# Fitting a nanobody to the loops of a Rieske domain protein

A phenylalanine, set with a leucine between two prolines, marks one loop of our target, a Rieske domain-containing protein from Flavobacteriales. The binder is a 113-residue nanobody. Every structure and binding effect here is a model's prediction, not an experimental finding.

Target sequence: MKFVKFTNLFLLLFLFACEGDNINNNNPFLPNFSFQVTINTSFPLYSPLQFPGNAVIVNEVNAGILGLVVFNSGSGIFAYDLACPNQTLSSCSTMTLQGIEVKCPCDEATYNLFTGLPSDPQLRYPLRRYRVEVAGATIRIFN

Starting nanobody: EVQLVESGGGVVQPGGSLRLSCVASRIIVKYSIMAWYRQTPGNQRDWLATIYPDGGTNYADSVKGRFTVSRDNAKNTVYLQMNSLRPEDTALYYCRDIWYNYWGQGTLVTVSS

Predicted starting complex, target first:
């Protein structure tokens, strides 16, 4: 009987360990295709990523759907698509960077770069998040 | 399989104009998000302009006011009208379908004195 209590605690620890790596790309408003882009934080355009709290825009070829915002959260480098995630894509759908948030011109929704979540909890979809691999000054962003 | 074929490139003097065409097959451009990019040797492709199904458009700052993206739905063709061309506009120009991520093979534009 005392053995069951230790098992339950161990299962809770496993659940916490697994939550951080799931990237859910199931969003009917956004296409889902493979891409890869590599940036270097030694270059002036991307050097702000060396410091926590900074974000940069990546508009290079193969940079997602409508470009990327790349953010140093202090706990890691996060990469998100600039495509508004909660409506059909149109000419208003490229989000703008505003501090630690991005704003969708279509509906004025804002999204927090630390979490990818919209400020309005009634909005269904978070920012489209991409995989990131960091090797020294090199950051590889891919889907 | 989607095919995108660019044409209309060539040699033009600074200040001149060209119109590029992108003929699509196996997609319908009226319902597609279509974009133009360009690439110079040794550099990555740069986004220039996008046209959406509702007819809305976006432009990169470097070409805004000089380039116009449009389409002819009856011909299933997307155009890039390029005016006031400069030597730095010399590049290989590509058409892209955003949703399926298909690319054409490109058409070369050379702006030389």
């Amino acid at each position: 009987m005392k053995f069951v209590k230790f098992t339950n605690l161990f299962l809770l620890l496993f659940l916490f360990a697994c939550e951080g790596d799931n990237i859910n790309n199931n969003n009917p408003f956004l296409p889902n295709f493979s891409f890869q882009v590599t940036i270097n934080t030694s270059f002036p355009l991307y050097s702000p990523l060396q410091f926590p709290g900074n974000a940069v825009i990546v508009n290079e070829v193969n940079a997602g759907i409508l470009g990327l915002v790349v953010f140093n959260s202090g706990s890691g480098i996060f990469a998100y698509d600039l495509a508004c995630p909660n409506q059909t894509l149109s000419s208003c759908s490229t989000m703008t960077l505003q501090g630690i948030e991005v704003k969708c011109p279509c509906d004025e929704a804002t999204y927090n770069l630390f979490t990818g979540l919209p400020s309005d909890p009634q909005l269904r979809y978070p920012l489209r998040r991409y995989r990131v691999e960091v090797a020294g000054a090199t950051i590889r962003i891919f889907n | 399989e989607v095919q995108l074929v660019e044409s209309g490139g060539g040699v033009v003097q600074p200040g001149g104009s060209l119109r590029l065409s992108c003929v699509a097959s196996r997609i319908i451009v009226k319902y597609s998000i279509m974009a133009w990019y360009r690439q110079t040797p040794g550099n990555q492709r740069d986004w220039l302009a996008t046209i959406y199904p509702d007819g809305g458009t976006n432009y990169a700052d470097s070409v805004k006011g000089r380039f116009t993206v449009s389409r002819d739905n009856a011909k299933n063709t997307v155009y890039l009208q390029m005016n006031s061309l400069r030597p730095e506009d010399t590049a290989l120009y590509y058409c892209r379908d955003i949703w399926y991520n298909y690319w054409g093979q490109g058409t070369l534009v050379t702006v030389s004195s």

Numbering runs sequentially along each chain, with no antibody scheme. The phenylalanine is the target's F29, which the nanobody meets with CDR3. CDR1 and CDR2 face the target's L89 to S91, and the framework lies against its E60 and V61. Each trial changes the template, meaning the best design so far.

## Trial 1: W99V

The binder's W99, in CDR3, rests against the target's F29, L30 and P31. Is W99V predicted to bind worse than the template?

Yes, far worse. The model finds no reliable placement for the variant. Valine is hydrophobic too, but probably too small to cover three residues as the broad indole ring does.

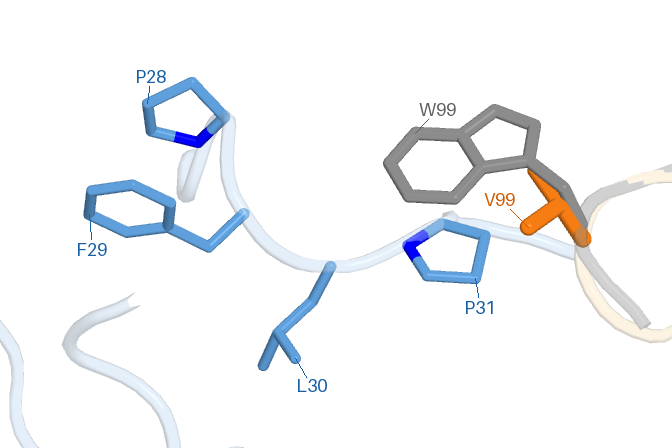
W99V, overlaid on the earlier pose beside target residues P28 to P31, with the old side chain gray, the new one orange and the target blue. Here and below, any dashes link polar atoms that lie close in one sampled model; some don't hold up in repeat predictions, and the text doesn't count them.

## Trial 2: N101D

Also in CDR3, N101 lies against the target's F33. Would N101D leave predicted binding unaffected?

No, it drops sharply, and the binding position becomes uncertain. Aspartate has nearly the shape of asparagine, so the likely trouble is a negative charge beside a nonpolar ring, or the missing amide donor.

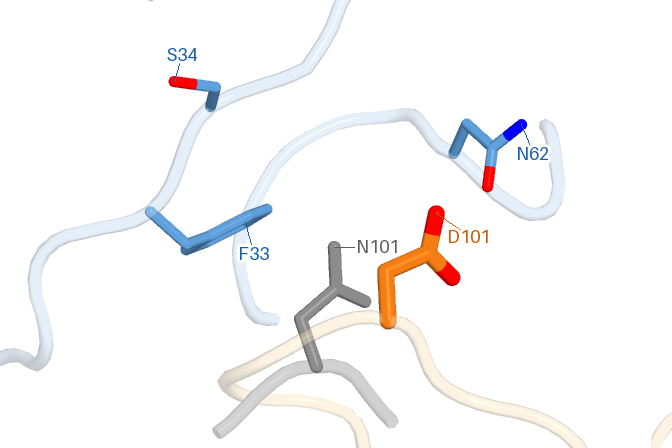
N101D near the target's F33, S34 and N62.

## Trial 3: I28N+Y52F

In CDR1, I28 has no lasting contact with the target. In CDR2, Y52 covers the target's L89, S90 and S91 and hydrogen-bonds to the S90 backbone. Does I28N+Y52F raise predicted binding?

It does, and this variant becomes the template. N28 makes no lasting contact either, while F52 covers the same three residues without the hydrogen bond. The ring seems to be enough, though we cannot credit either change alone.

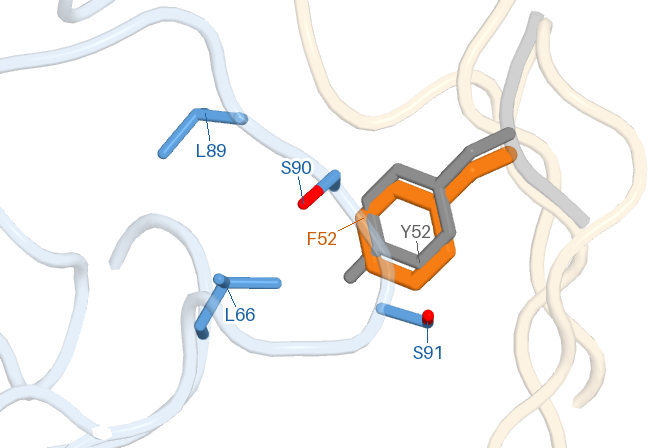
Y52F beside the target's L66, L89, S90 and S91.

## Trial 4: F52L+D54S

The binder's F52 sits on the target's L89 to S91, and nearby D54 just grazes S90. In the model, does F52L+D54S tighten or loosen the complex?

It loosens it greatly, leaving no convincing arrangement of the chains. Branched leucine may be a poor substitute for a flat ring, but D54S could share the blame.

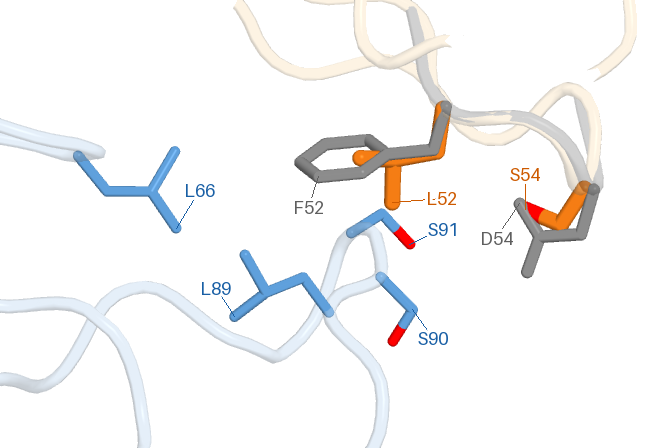
F52L+D54S overlaid on the earlier pose, near the target's L66 and L89 to S91.

## Trial 5: I33R

The binder's I33, in CDR1, leans on the target's L89. Is I33R predicted to strengthen or weaken binding?

It is predicted to weaken it severely, and the nanobody cannot be placed with confidence. A long, charged arginine probably fits badly where two hydrophobic side chains meet.

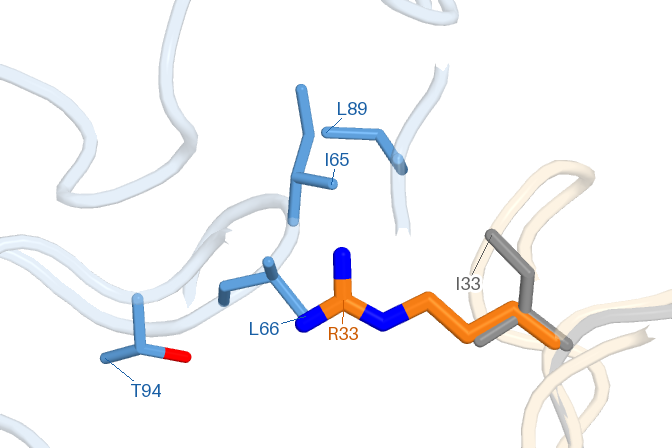
I33R overlaid on the earlier pose, near the target's I65, L66, L89 and T94.

## Trial 6: P53A

P53 follows F52 in CDR2 and makes no consistent contact with the target. Is P53A expected to bind worse than the template?

No, it is predicted to bind better, and it becomes the template. A53 stays off the target too, and the binder's I98 loses its packing on the target's I65, so contacts do not explain the gain. Removing proline's backbone constraint may let CDR2 settle more comfortably.

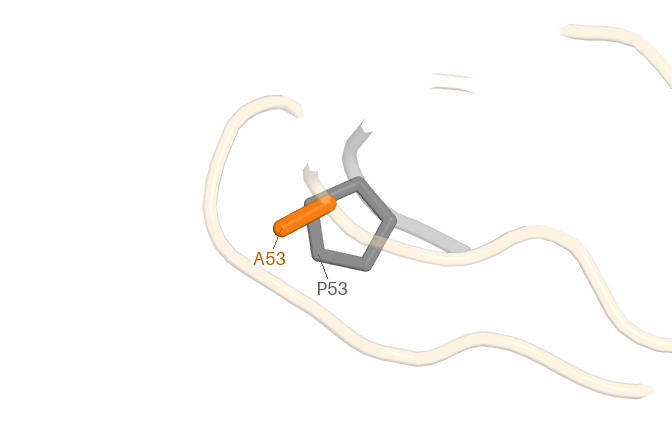
P53A, with no target residue near enough to draw.

## Trial 7: F52Y

F52Y returns a hydroxyl to the binder's ring over the target's L89, S90 and S91. Would that leave modelled binding unaffected?

Yes, essentially, so the template keeps F52. Tyrosine covers the same residues, this time without a hydrogen bond to S90. The hydroxyl appears dispensable, which hints that I28N contributed to the gain in trial 3, though it is not tested alone.

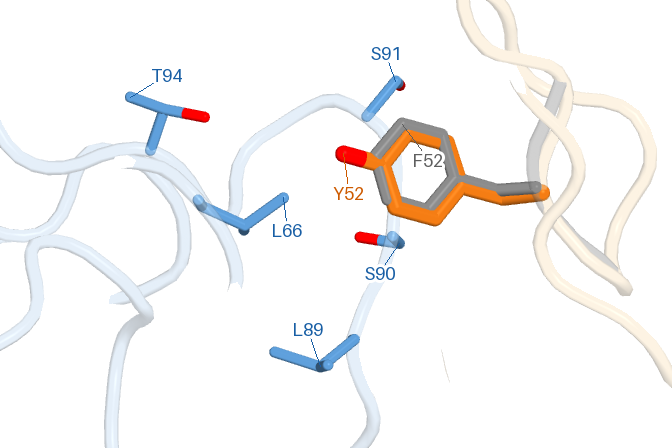
F52Y beside the target's L66, L89 to S91 and T94.

## Trial 8: F52A

F52A leaves a methyl group where the binder's ring meets the target's L89 to S91. Does it raise predicted binding?

It doesn't; it lowers it steeply, and no dependable binding position emerges. With only one change, the inference is cleaner than in trial 4: the ring's packing surface probably anchors this side of the interface.

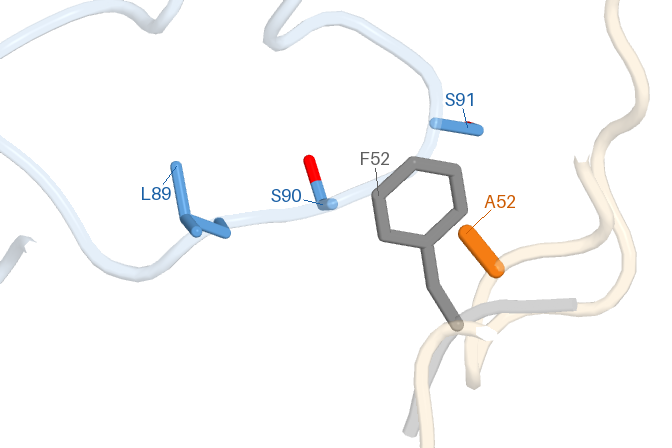
F52A near the target's L89, S90 and S91.

## Trial 9: D54N

The binder's D54 only brushes the target's S90. Does D54N tighten or loosen the modelled complex?

It loosens it. N54 brushes S90 just as lightly, and the framework's Q44 gains packing on the target's E60, so the contacts offer no explanation. The aspartate may help through its charge or by shaping CDR2.

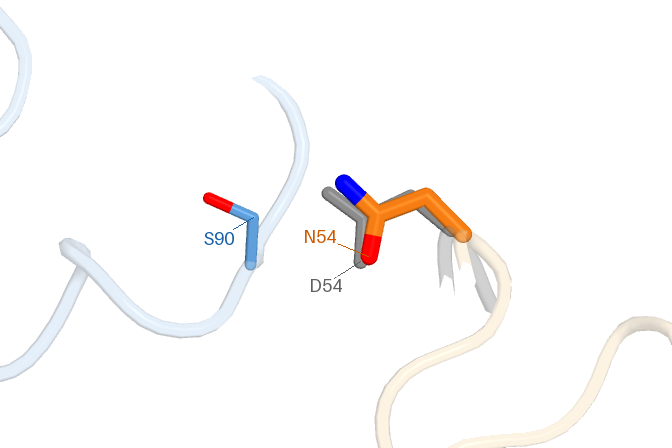
D54N beside the target's S90.

## Trial 10: W99Y

W99Y puts a different aromatic residue where the binder's tryptophan spans the target's F29, L30 and P31. Is it predicted to strengthen or weaken binding?

It weakens predicted binding by a wide margin. Y99 retains P31 but loses F29 and L30. Being aromatic seems insufficient here: like valine, tyrosine lacks the breadth of tryptophan's two fused rings.

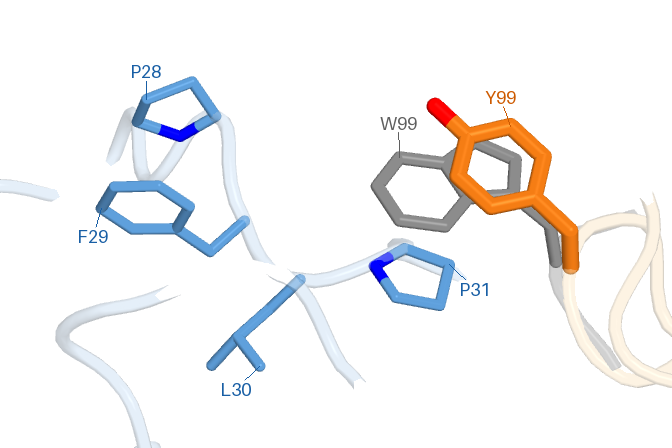
W99Y against the target's P28, F29, L30 and P31.

## Trial 11: N58D+I98N

In CDR2, N58 packs against the target's S91 and hydrogen-bonds to its backbone. In CDR3, I98 lightly touches the target's P31, F33 and I65. Is N58D+I98N predicted to bind worse than the template?

Yes, it is worse. D58 leaves S91 and merely skims the target's T94, while N98 hydrogen-bonds to the backbone of I65. Elsewhere, the binder's R45 gains a backbone-to-backbone hydrogen bond with V61, its N101 bonds to the S34 backbone, and its F52 reaches L66.

New contacts need not mean a better design. Aspartate cannot donate a hydrogen bond as asparagine does, which may cost the hold on S91, but either change could be responsible.

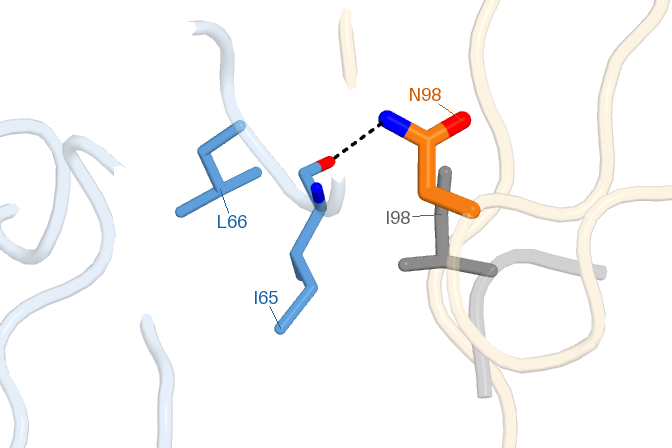
I98N beside the target's I65 and L66.

## Trial 12: F52T

F52T swaps the binder's ring on the target's L89 to S91 for a short, branched alcohol. Would predicted binding be unaffected?

No, it falls a long way, and the model cannot settle on a complex. A hydroxyl might seem suited to two serines, but threonine, like alanine, probably leaves too much surface uncovered.

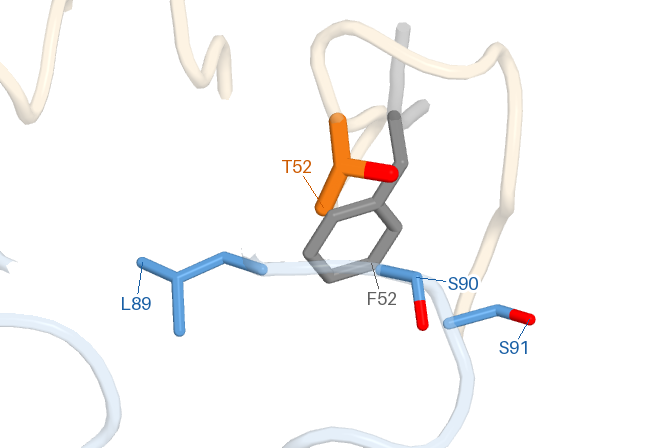
F52T near the target's L89, S90 and S91.

## Trial 13: W99V

The template now carries I28N+Y52F+P53A, with W99 still on the target's F29, L30 and P31. Does W99V raise predicted binding in this setting?

It doesn't; it again lowers it heavily. V99 makes only glancing contact with the target's P31 and F33. The improvements elsewhere apparently cannot replace the large ring.

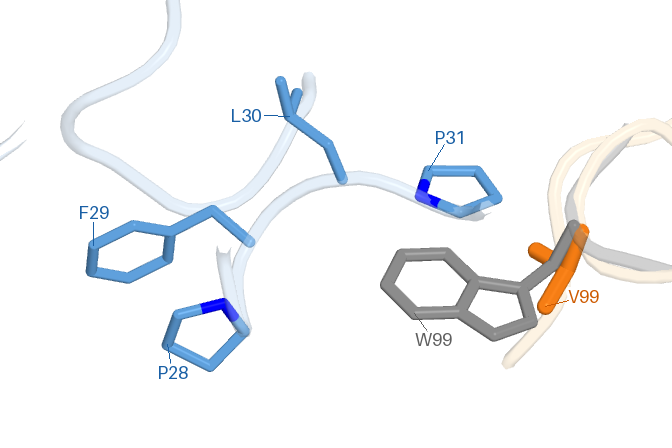
W99V beside the target's P28, F29, L30 and P31.

## Trial 14: F52N+N58Q

The binder's F52 covers the target's L89 to S91, while N58 bonds to the S91 backbone. In the model, does F52N+N58Q tighten or loosen the complex?

It loosens it drastically, with no trustworthy placement. Losing the ring could be enough, judging by alanine and threonine, so we learn little about the longer amide at position 58.

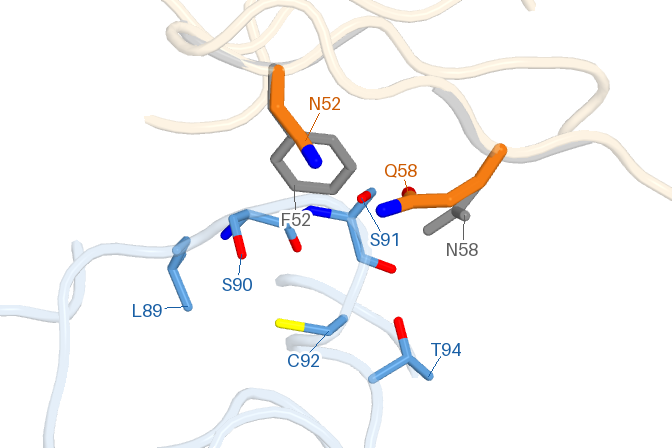
F52N+N58Q overlaid on the earlier pose, near the target's L89 to C92 and T94.

## Trial 15: Y31D

The binder's Y31, in CDR1, has no persistent contact with the target. Is Y31D predicted to strengthen or weaken binding?

It is predicted to strengthen it, and the variant becomes the template. D31 has no persistent contact either. An effect on loop shape or overall charge is possible, but the contacts reveal no cause.

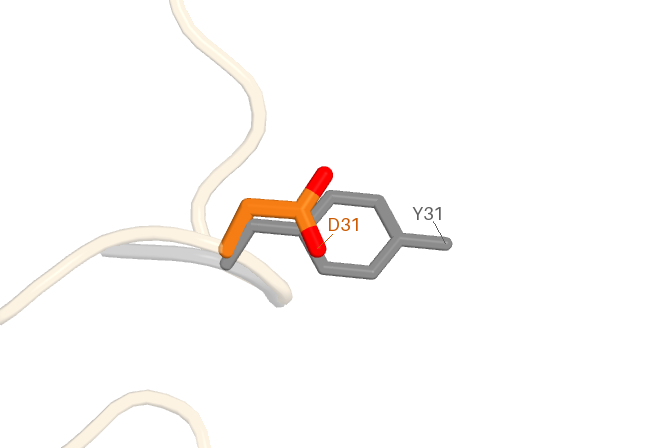
Y31D, with no target residue close enough to show.

## What this target wants from a binder

The best design carries I28N+Y31D+Y52F+P53A. Its predicted binding is far better than the starting nanobody's, and its modelled interface is moderately confident.

Final nanobody: EVQLVESGGGVVQPGGSLRLSCVASRINVKDSIMAWYRQTPGNQRDWLATIFADGGTNYADSVKGRFTVSRDNAKNTVYLQMNSLRPEDTALYYCRDIWYNYWGQGTLVTVSS

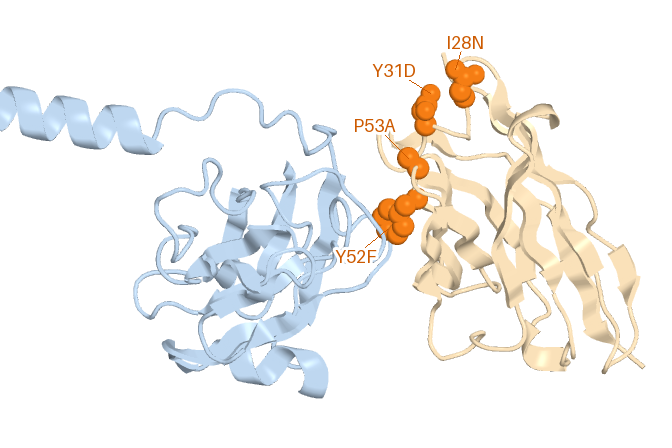
The final complex, with the target pale blue, the binder pale orange and the side chains that differ from the start as orange spheres.

The predictions favor two aromatic anchors on the binder: tryptophan at 99 across the target's F29, L30 and P31, and phenylalanine or tyrosine at 52 over its L89 to S91. Around them, they favor hydrophobic I33 against the target's L89 and neutral N101 against its F33. N58 seems worth keeping for its bond to the target's S91, although it is never changed alone.

The framework completes the interface. The binder's Y37, R45 and W103 pack against the target's V61, and Q44 hydrogen-bonds to its E60. No trial tests these positions.

The predictions argue against shrinking either anchor, placing arginine at the binder's 33 or aspartate at its 101, and trading its D54 for asparagine. Every modelled improvement includes a change at a position with no steady target contact, so they favor preserving the anchors while varying the loop residues around them.